# Antibody Fv variants against a bacterial large polyvalent protein associated domain

A tryptophan on a β-strand, together with aromatic and aliphatic side chains from a neighbouring helix, forms a hydrophobic patch on the target, a bacterial large polyvalent protein associated domain-containing protein. The binder is an antibody Fv. All structures and binding outcomes here come from computation, not experiment.

Target sequence: MLKLEIKMDEKKIAADQKYQVESIYQAVEQAFSRYGLNKAQQPDGTLCFTGNGNPKDYGAFGCIITSLREKVWFMEYVTKWVWYNSDDGENEEDFAVEDVLYHYTKRLSVA

Starting Fv: VH: QITLKESGPTLVKPTQTLTLTCTVSGFSLANANIHWIRQPPGKALEWLGVIFHDGDTDYNAAFMSRLTITKDNSKNQVVLTMNNMDPVDTATYYCARSDFVTGALVYWGQGTLVTVSS VL: DIQMTQSPSSLSASVGDRVTITCKASQDVDYDLAWYQQKPGKAPKLLIYDTDSRHTGVPDRFSGSGYGTDFTFTISSLQPEDIATYFCQQNESLPWTFGQGTKLEIK

Here is the predicted structure of the unmutated complex.
């Protein structure tokens, strides 16, 4: 299973008034829809993008992560950015779980 | 359970070609980047090259003229081929999987010692 | 190629001591610096990645710090099982390169 979780600081976006919250999420979702990746939203507002078994999914996630890293609006407001790579048939302890936000900024993703 | 294991000859004569196989389990090679690293006895680790998830490769320039890395995703195998072996190539050879986000070498095979002598 | 210069090359310390090893890169490697432990006859084991992040299952006595070209690895209270050789490694640019290692012994 390949999965990427993203959550934006909606309160800070609204307070700063540089961008519309809806426009931020639309831009995030558009980055993934180009590659046909599955989208879901958790009850807490976290966006989840999952692979669909396409051999190109792994590289697509890599390109998207690199592209979002370069977006000022994304890096300023992202609060959760977590990558999951678990091979089929393994339990959750076998997940390669990576805090992408911490990797780039040394700030931990918030739960 | 993620595992990698190197196999191949332990003794090679000078000028011969070395072929090592890294057999993997617990993950898909389509979702992994696999590196070859060697360690001469008592010396530092040397990065040889990588085969990426999509089959693209990148090699250390010092070895590029005689080094080939290939894979077969359906067989769970990554193959190192190194031509024109010399006694200075005597080392323990490792395959390792790097982390997607950080690039760190998280999963290592046990290594195989290859001795090059006449 | 980015050269990694590690010091000291060997170190002797007592159980409970604070141990510090340094690693210098010939070029800026940002935070892309890892530390490995290697015991005789074994493959390297990842301890620290991204300068200061502990790999899963690594005891909290192991830590790292630094940025750019100057990095430090610390064992806060040396344990008998920590006898090993320790390597830094940059993964900012290919070819990835390793320090020559620091052999740690208990006196």
């Amino acid at each position: 299973m390949l999965k990427l979780e993203i959550k934006m600081d909606e309160k800070k976006i609204a307070a700063d008034q540089k961008y519309q919250v809806e426009s931020i999420y639309q831009a995030v979702e558009q980055a993934f829809s180009r590659y046909g990746l599955n989208k879901a939203q958790q009850p807490d507002g976290t966006l989840c993008f999952t692979g669909n078994g396409n051999p190109k999914d792994y590289g697509a996630f890599g390109c998207i992560i690199t592209s979002l890293r370069e977006k000022v609006w994304f890096m300023e407001y992202v609060t959760k950015w977590v990558w999951y790579n678990s091979d089929d048939g393994e339990n959750e302890e076998d997940f390669a779980v990576e805090d992408v936000l911490y990797h780039y900024t040394k700030r931990l993703s918030v739960a | 359970q993620i595992t990698l294991k190197e196999s191949g000859p332990t003794l090679v004569k000078p000028t011969q070609t070395l072929t090592l196989t890294c057999t993997v389990s617990g993950f898909s090679l389509a979702n992994a980047n696999i590196h070859w690293i060697r360690q001469p006895p008592g010396k530092a680790l040397e990065w040889l090259g990588v085969i990426f998830h999509d089959g693209d490769t990148d090699y250390n320039a010092a070895f590029m003229s005689r080094l080939t890395i290939t894979k077969d995703n359906s067989k769970n195998q990554v193959v190192l081929t190194m031509n024109n072996m010399d006694p200075v190539d005597t080392a323990t050879y490792y395959c390792a999987r790097s982390d997607f986000v950080t690039g760190a070498l998280v999963y290592w095979g046990q290594g195989t010692l290859v001795t090059v002598s006449s | 190629d980015i050269q990694m210069t590690q010091s000291p090359s060997s170190l002797s310390a007592s159980v409970g001591d604070r141990v510090t090893i340094t690693c210098k890169a010939s070029q800026d490697v940002d935070y892309d610096l890892a530390w490995y432990q290697q015991k005789p006859g074994k493959a390297p084991k990842l301890l620290i990645y991204d300068t200061d992040s502990r790999h899963t299952g690594v005891p909290d006595r192991f830590s790292g710090s630094g940025y750019g070209t100057d990095f430090t690895f610390t064992i806060s209270s040396l344990q008998p099982e920590d006898i090993a050789t320790y390597f830094c490694q940059q993964n900012e640019s290919l070819p990835w390169t390793f320090g020559q290692g620091t052999k740690l012994e208990i006196k």

Numbering is sequential along each chain and follows no antibody scheme. In the starting model, heavy-chain Phe100 of CDR-H3 lies against target Tyr58, Phe61, Gly62, Ile65 and Trp83, while light-chain CDR-L2 meets target Tyr102, His103 and Lys106. Each round mutates the best design so far, the incumbent, and is compared with it.

## 1. Heavy-chain D54N

Predicted binding is reduced by heavy-chain D54N, and the starting design remains the incumbent. The CDR-H2 aspartate has no steady contact with the target, and the variant cannot be placed with confidence, so the contacts do not explain the loss.

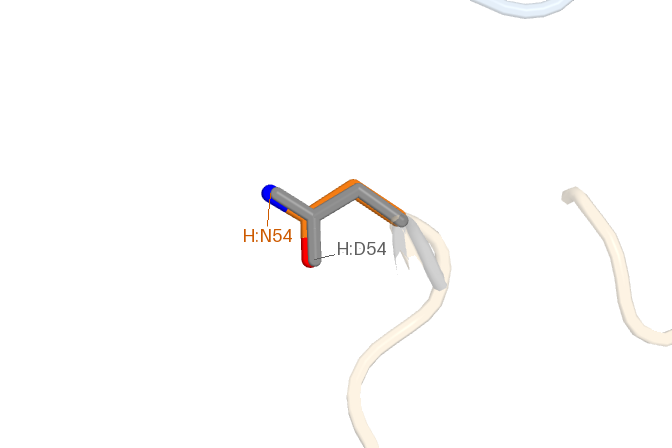
Heavy-chain D54N is laid onto the earlier pose, with the old side chain gray and the new one orange; target residues, blue in other close-ups, are too distant to be drawn. Here and below, any dashes link polar atoms that lie close in one sampled model; the description keeps to bonds found in a majority of the models.

## 2. Heavy-chain A30N + light-chain S53I

The modelled interface improves with heavy-chain A30N + light-chain S53I, and both are carried forward. In CDR-H1, Ala30 only grazes target Pro55 and Tyr58, whereas Asn30 rests on Pro55. In CDR-L2, Ser53 skims target Tyr102 and Lys106, whereas Ile53 sets a nonpolar side chain against Tyr102.

Elsewhere, heavy-chain Asn31 gains a backbone hydrogen bond to target Asn85, and heavy-chain Asp99 trades packing against target Glu98 for hydrogen bonds to target Tyr58 and Trp83. Fuller packing at the edges may explain the gain, but neither mutation can be credited alone.

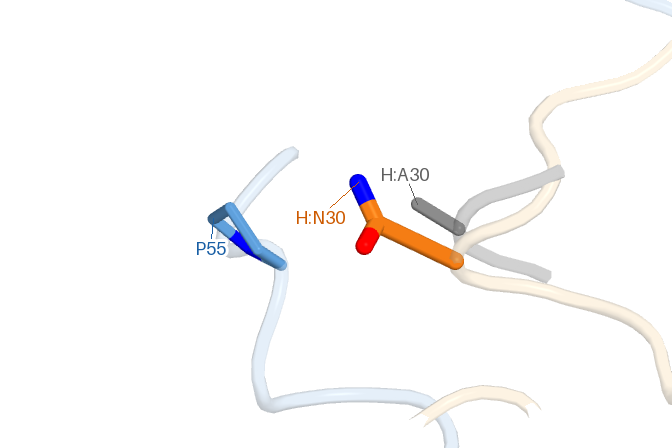
Heavy-chain A30N is shown beside target Pro55.

## 3. Heavy-chain V101K

Heavy-chain V101K is expected to hurt greatly and is not kept. The CDR-H3 valine nestles among target Trp83, Glu98, Val100 and His103, with a backbone hydrogen bond to His103. The lysine variant has no reliable placement. A long, charged side chain probably fits this largely nonpolar recess poorly, despite the nearby glutamate.

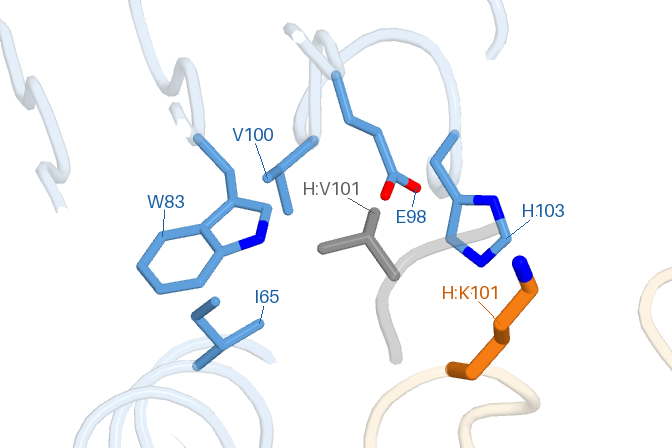
Heavy-chain V101K is shown with target Ile65, Trp83, Glu98, Val100 and His103.

## 4. Light-chain D50Y

With light-chain D50Y, the modelled interface deteriorates sharply, so the incumbent stands. Asp50 of CDR-L2 lies against target His103, hydrogen-bonds to it, and makes a backbone hydrogen bond with target Lys106. The variant's pose is uncertain, but a bulky, neutral ring plausibly disrupts this compact polar arrangement.

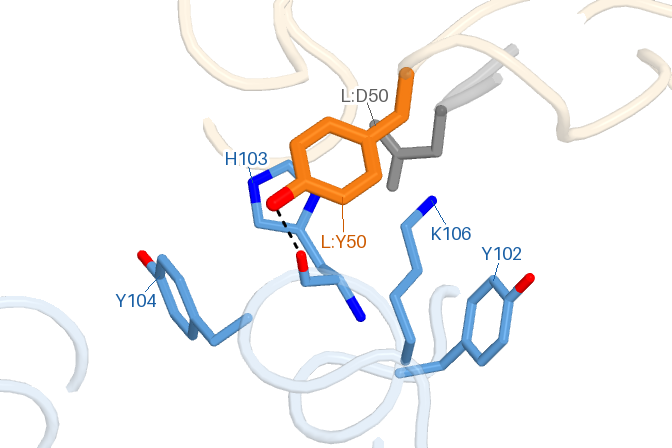
Light-chain D50Y is shown with target Tyr102, His103, Tyr104 and Lys106.

## 5. Heavy-chain D99H

Predicted binding is improved by heavy-chain D99H, which enters the incumbent. Asp99 of CDR-H3 hydrogen-bonds to target Tyr58, Trp83 and Asn85, but holds its negative charge close to target Glu98. Histidine gives up those bonds and packs against Glu98, suggesting that relief of repulsion outweighs their loss.

The surroundings shift too. Heavy-chain Ile2 now touches target Asp88, heavy-chain Arg97 forms a salt bridge with it, and the backbone hydrogen bond of heavy-chain Phe100 moves from target Tyr58 to Glu98. Heavy-chain Asn31 loses its bond to target Asn85, and heavy-chain Val101 its contact with target Trp83.

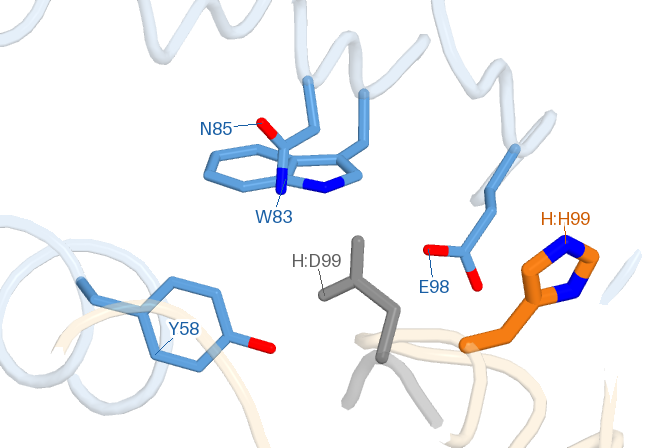
Heavy-chain D99H is shown with target Tyr58, Trp83, Asn85 and Glu98.

## 6. Heavy-chain H99W

Heavy-chain H99W is expected to help and is carried forward. The indole keeps the histidine's contact with target Glu98 and extends along the strand to Ala96, while heavy-chain Val101 regains target Trp83. The benefit may reflect how the loop settles as much as the added ring surface.

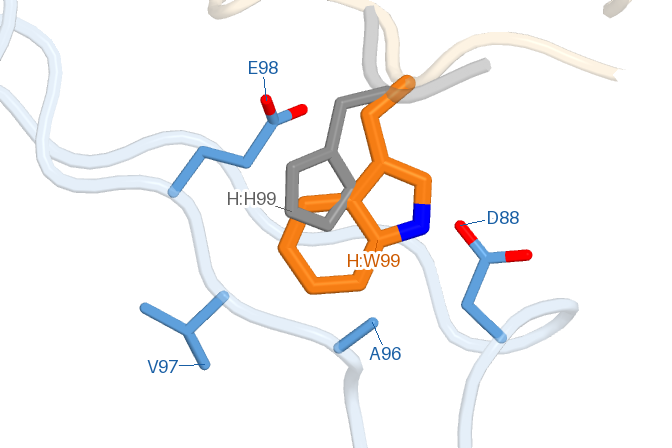
Heavy-chain H99W is shown with target Asp88, Ala96, Val97 and Glu98.

## 7. Heavy-chain F100W

The modelled interface deteriorates with heavy-chain F100W, and phenylalanine stays. Tryptophan retains contact with target Tyr58, Gly62 and Trp83, keeps the backbone bond to Glu98, and adds a hydrogen bond to the Tyr58 backbone. However, it loses target Phe61 and Ile65. The phenyl ring seems to match this helical surface better, and the new polar bond apparently does not compensate.

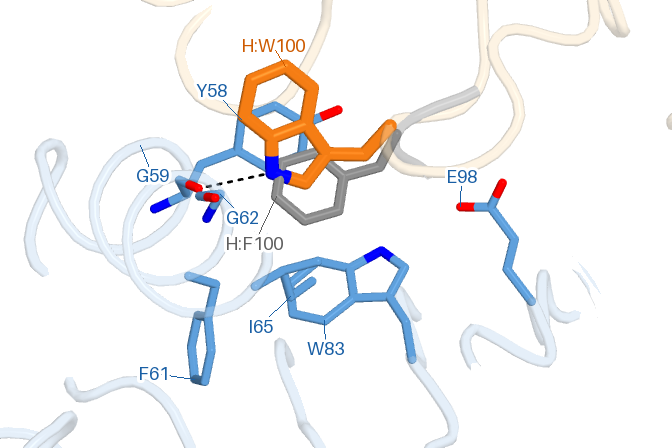
Heavy-chain F100W is shown with target Tyr58, Phe61, Gly62, Ile65 and Trp83.

## 8. Heavy-chain H53V

Heavy-chain H53V reduces predicted binding and is dropped. Both side chains at this CDR-H2 position lean on target Tyr58, so the contacts alone give no explanation. A flat imidazole may meet the tyrosine ring better than a short, branched side chain.

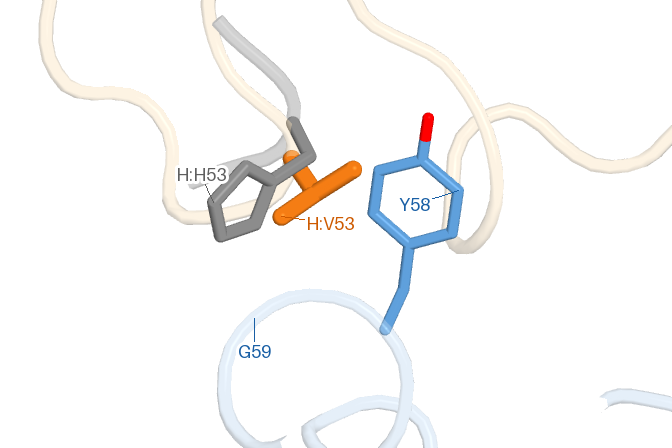
Heavy-chain H53V is shown beside target Tyr58 and Gly59.

## 9. Heavy-chain V101I

Predicted binding is essentially unchanged by heavy-chain V101I, and the incumbent keeps valine. Isoleucine likewise touches target Trp83, Glu98, Val100 and His103, and adds a backbone hydrogen bond to His103. Meanwhile, heavy-chain Phe100 loses target Ile65, and heavy-chain Thr102 loses target His103. The extra carbon appears tolerated, with gains and losses roughly cancelling.

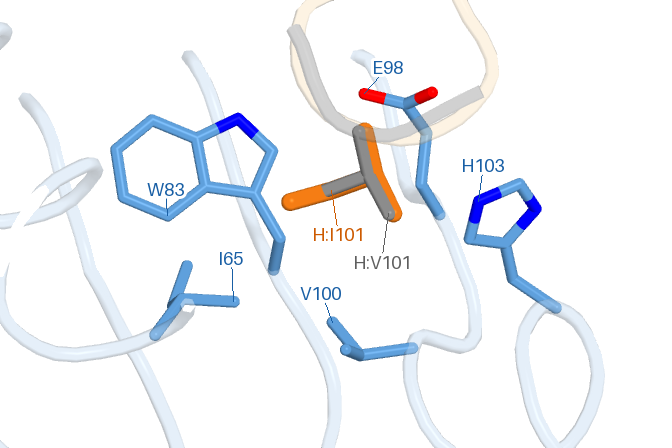
Heavy-chain V101I is shown with target Ile65, Trp83, Glu98, Val100 and His103.

## 10. Heavy-chain W99R + light-chain D52Y

Heavy-chain W99R + light-chain D52Y greatly reduces predicted binding, and neither is kept. The arginine leaves target Ala96, stays against Glu98, and reaches Asp88, hydrogen-bonding to its backbone. In CDR-L2, Asp52 has a salt bridge to target Lys106 and a hydrogen bond to target Tyr102, whereas its replacement merely brushes Tyr102.

Light-chain Asp50 also loses its backbone bond with target Lys106, and heavy-chain Thr102 its contact with target His103, although heavy-chain Arg97 gains a bond to the target Asp87 backbone. Damage to the CDR-L2 polar network is a plausible cause, but the mutations are not tested separately.

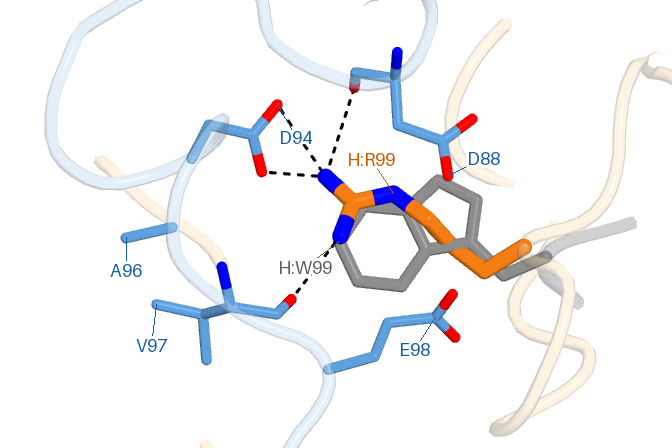
Heavy-chain W99R is shown with target Asp88, Asp94, Ala96, Val97 and Glu98.

## 11. Heavy-chain S28F + F100I

The pair heavy-chain S28F + F100I is expected to hurt and is set aside. In CDR-H1, Ser28 scarcely reaches target Asp87, and Phe28 finds no steady partner. Heavy-chain Ile100 keeps target Tyr58, Trp83 and the backbone bond to Glu98, but loses Phe61, Gly62 and Ile65. Heavy-chain Val101 gains a backbone bond to target His103. Poorer coverage of the helix may be responsible, though S28F could contribute.

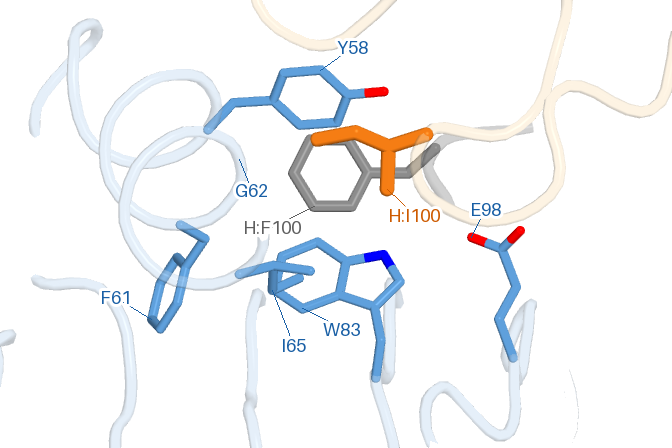
Heavy-chain F100I is shown with target Tyr58, Phe61, Gly62, Ile65, Trp83 and Glu98.

## 12. Heavy-chain N30D + W99A

Heavy-chain N30D + W99A leaves predicted binding about the same, and the incumbent is retained. Aspartate preserves the contact with target Pro55, while alanine touches target Phe95 in place of Ala96 and Glu98. Unless the mutations offset each other, a large ring is not essential at heavy-chain position 99.

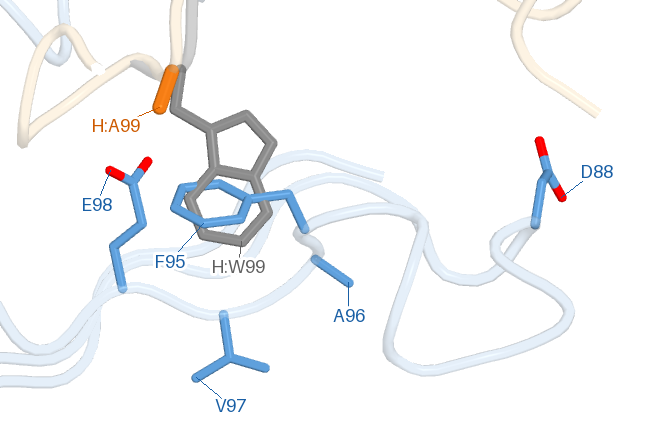
Heavy-chain W99A is shown with target Asp88, Phe95, Ala96, Val97 and Glu98.

## 13. Heavy-chain R97L

After heavy-chain R97L, the modelled interface deteriorates, so arginine stays. At the base of CDR-H3, Arg97 pairs with target Asp88, whereas leucine makes no lasting contact. Loss of this salt bridge probably outweighs the backbone hydrogen bond that heavy-chain Asn31 recovers with target Asn85.

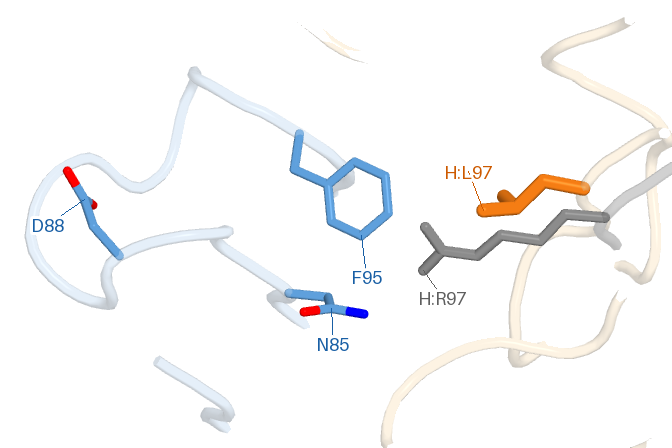
Heavy-chain R97L is shown with target Asn85, Asp88 and Phe95.

## 14. Heavy-chain T102F

Predicted binding is reduced with heavy-chain T102F, which is not adopted. The CDR-H3 threonine hydrogen-bonds to target Glu98 through both backbone and side chain, and touches target His103. Phenylalanine packs against both residues but keeps only the backbone bond. Heavy-chain Val101 loses target Trp83, while light-chain Asp50 gains a salt bridge to target Lys106. A small hydroxyl side chain likely suits the glutamate better than a ring.

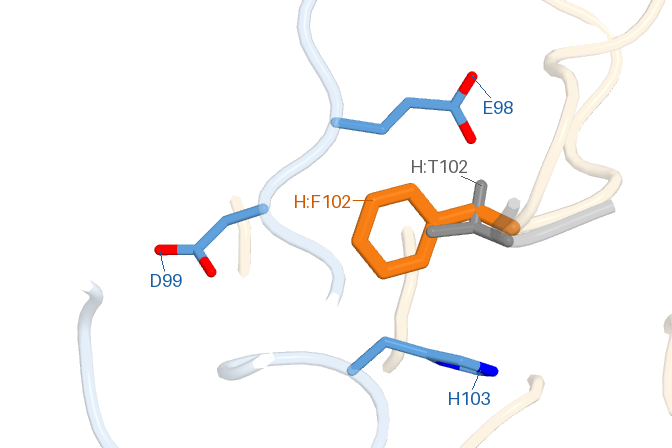
Heavy-chain T102F is shown with target Glu98, Asp99 and His103.

## 15. Heavy-chain Y107H

Heavy-chain Y107H is expected to make little difference, and the incumbent stands. Tyrosine at the end of CDR-H3 lies against target Asp88, whereas histidine only grazes target Asp94. Heavy-chain Gly26 gains a backbone hydrogen bond with target Gly89, and light-chain Thr56 reaches target Glu93, but heavy-chain Phe100 loses target Ile65. These exchanges appear to balance.

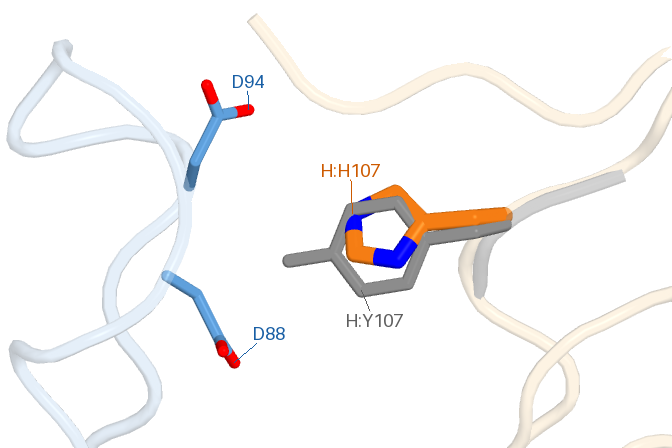
Heavy-chain Y107H is shown with target Asp88 and Asp94.

## 16. Heavy-chain A32V

The modelled interface deteriorates with heavy-chain A32V, so alanine remains. Either residue at this CDR-H1 position has only marginal contact with target Tyr58, which leaves the result unexplained.

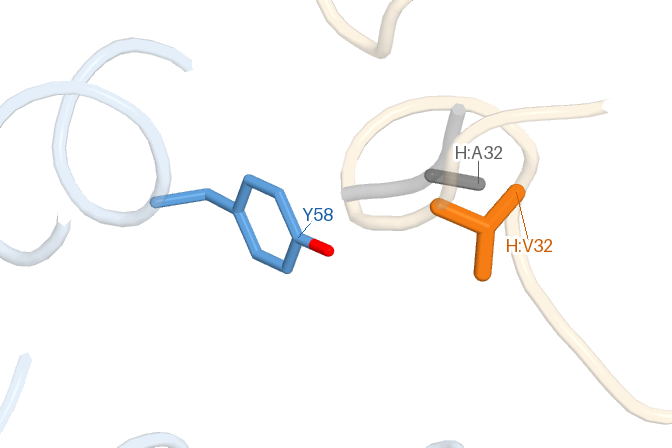
Heavy-chain A32V is shown beside target Tyr58.

## Final design and site preferences

The best design is that of round 6, which carries heavy-chain A30N + D99W and light-chain S53I relative to the start. Its predicted binding is greatly improved, and its interface is modelled with moderate confidence.

Final Fv: VH: QITLKESGPTLVKPTQTLTLTCTVSGFSLNNANIHWIRQPPGKALEWLGVIFHDGDTDYNAAFMSRLTITKDNSKNQVVLTMNNMDPVDTATYYCARSWFVTGALVYWGQGTLVTVSS VL: DIQMTQSPSSLSASVGDRVTITCKASQDVDYDLAWYQQKPGKAPKLLIYDTDIRHTGVPDRFSGSGYGTDFTFTISSLQPEDIATYFCQQNESLPWTFGQGTKLEIK

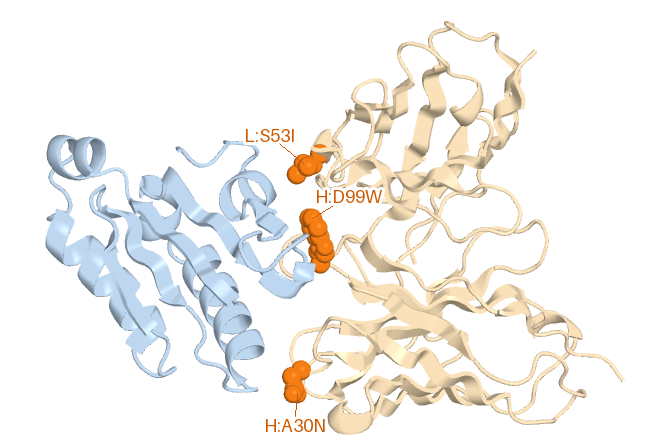
The final complex is shown with the target pale blue, the binder pale orange, and side chains that differ from the start as orange spheres.

The predictions favor a hydrophobic CDR-H3 tip around target Trp83: phenylalanine at heavy-chain position 100, in preference to tryptophan and possibly isoleucine, and valine or isoleucine at 101. Beside target Glu98, they favor an uncharged residue at heavy-chain position 99 and a hydrogen-bonding threonine at 102.

Around this core, they favor heavy-chain Arg97 opposite target Asp88, heavy-chain His53 against target Tyr58, and light-chain Asp50, probably with Asp52, facing target Tyr102, His103 and Lys106. Heavy-chain Asn30 and light-chain Ile53 are supported only as a pair, and heavy-chain Ala32 and Asp54 are preferred for unclear reasons. The models argue against an acid at heavy-chain position 99, lysine at 101, and bulky rings in place of the short polar side chains at heavy-chain position 102 and light-chain position 50.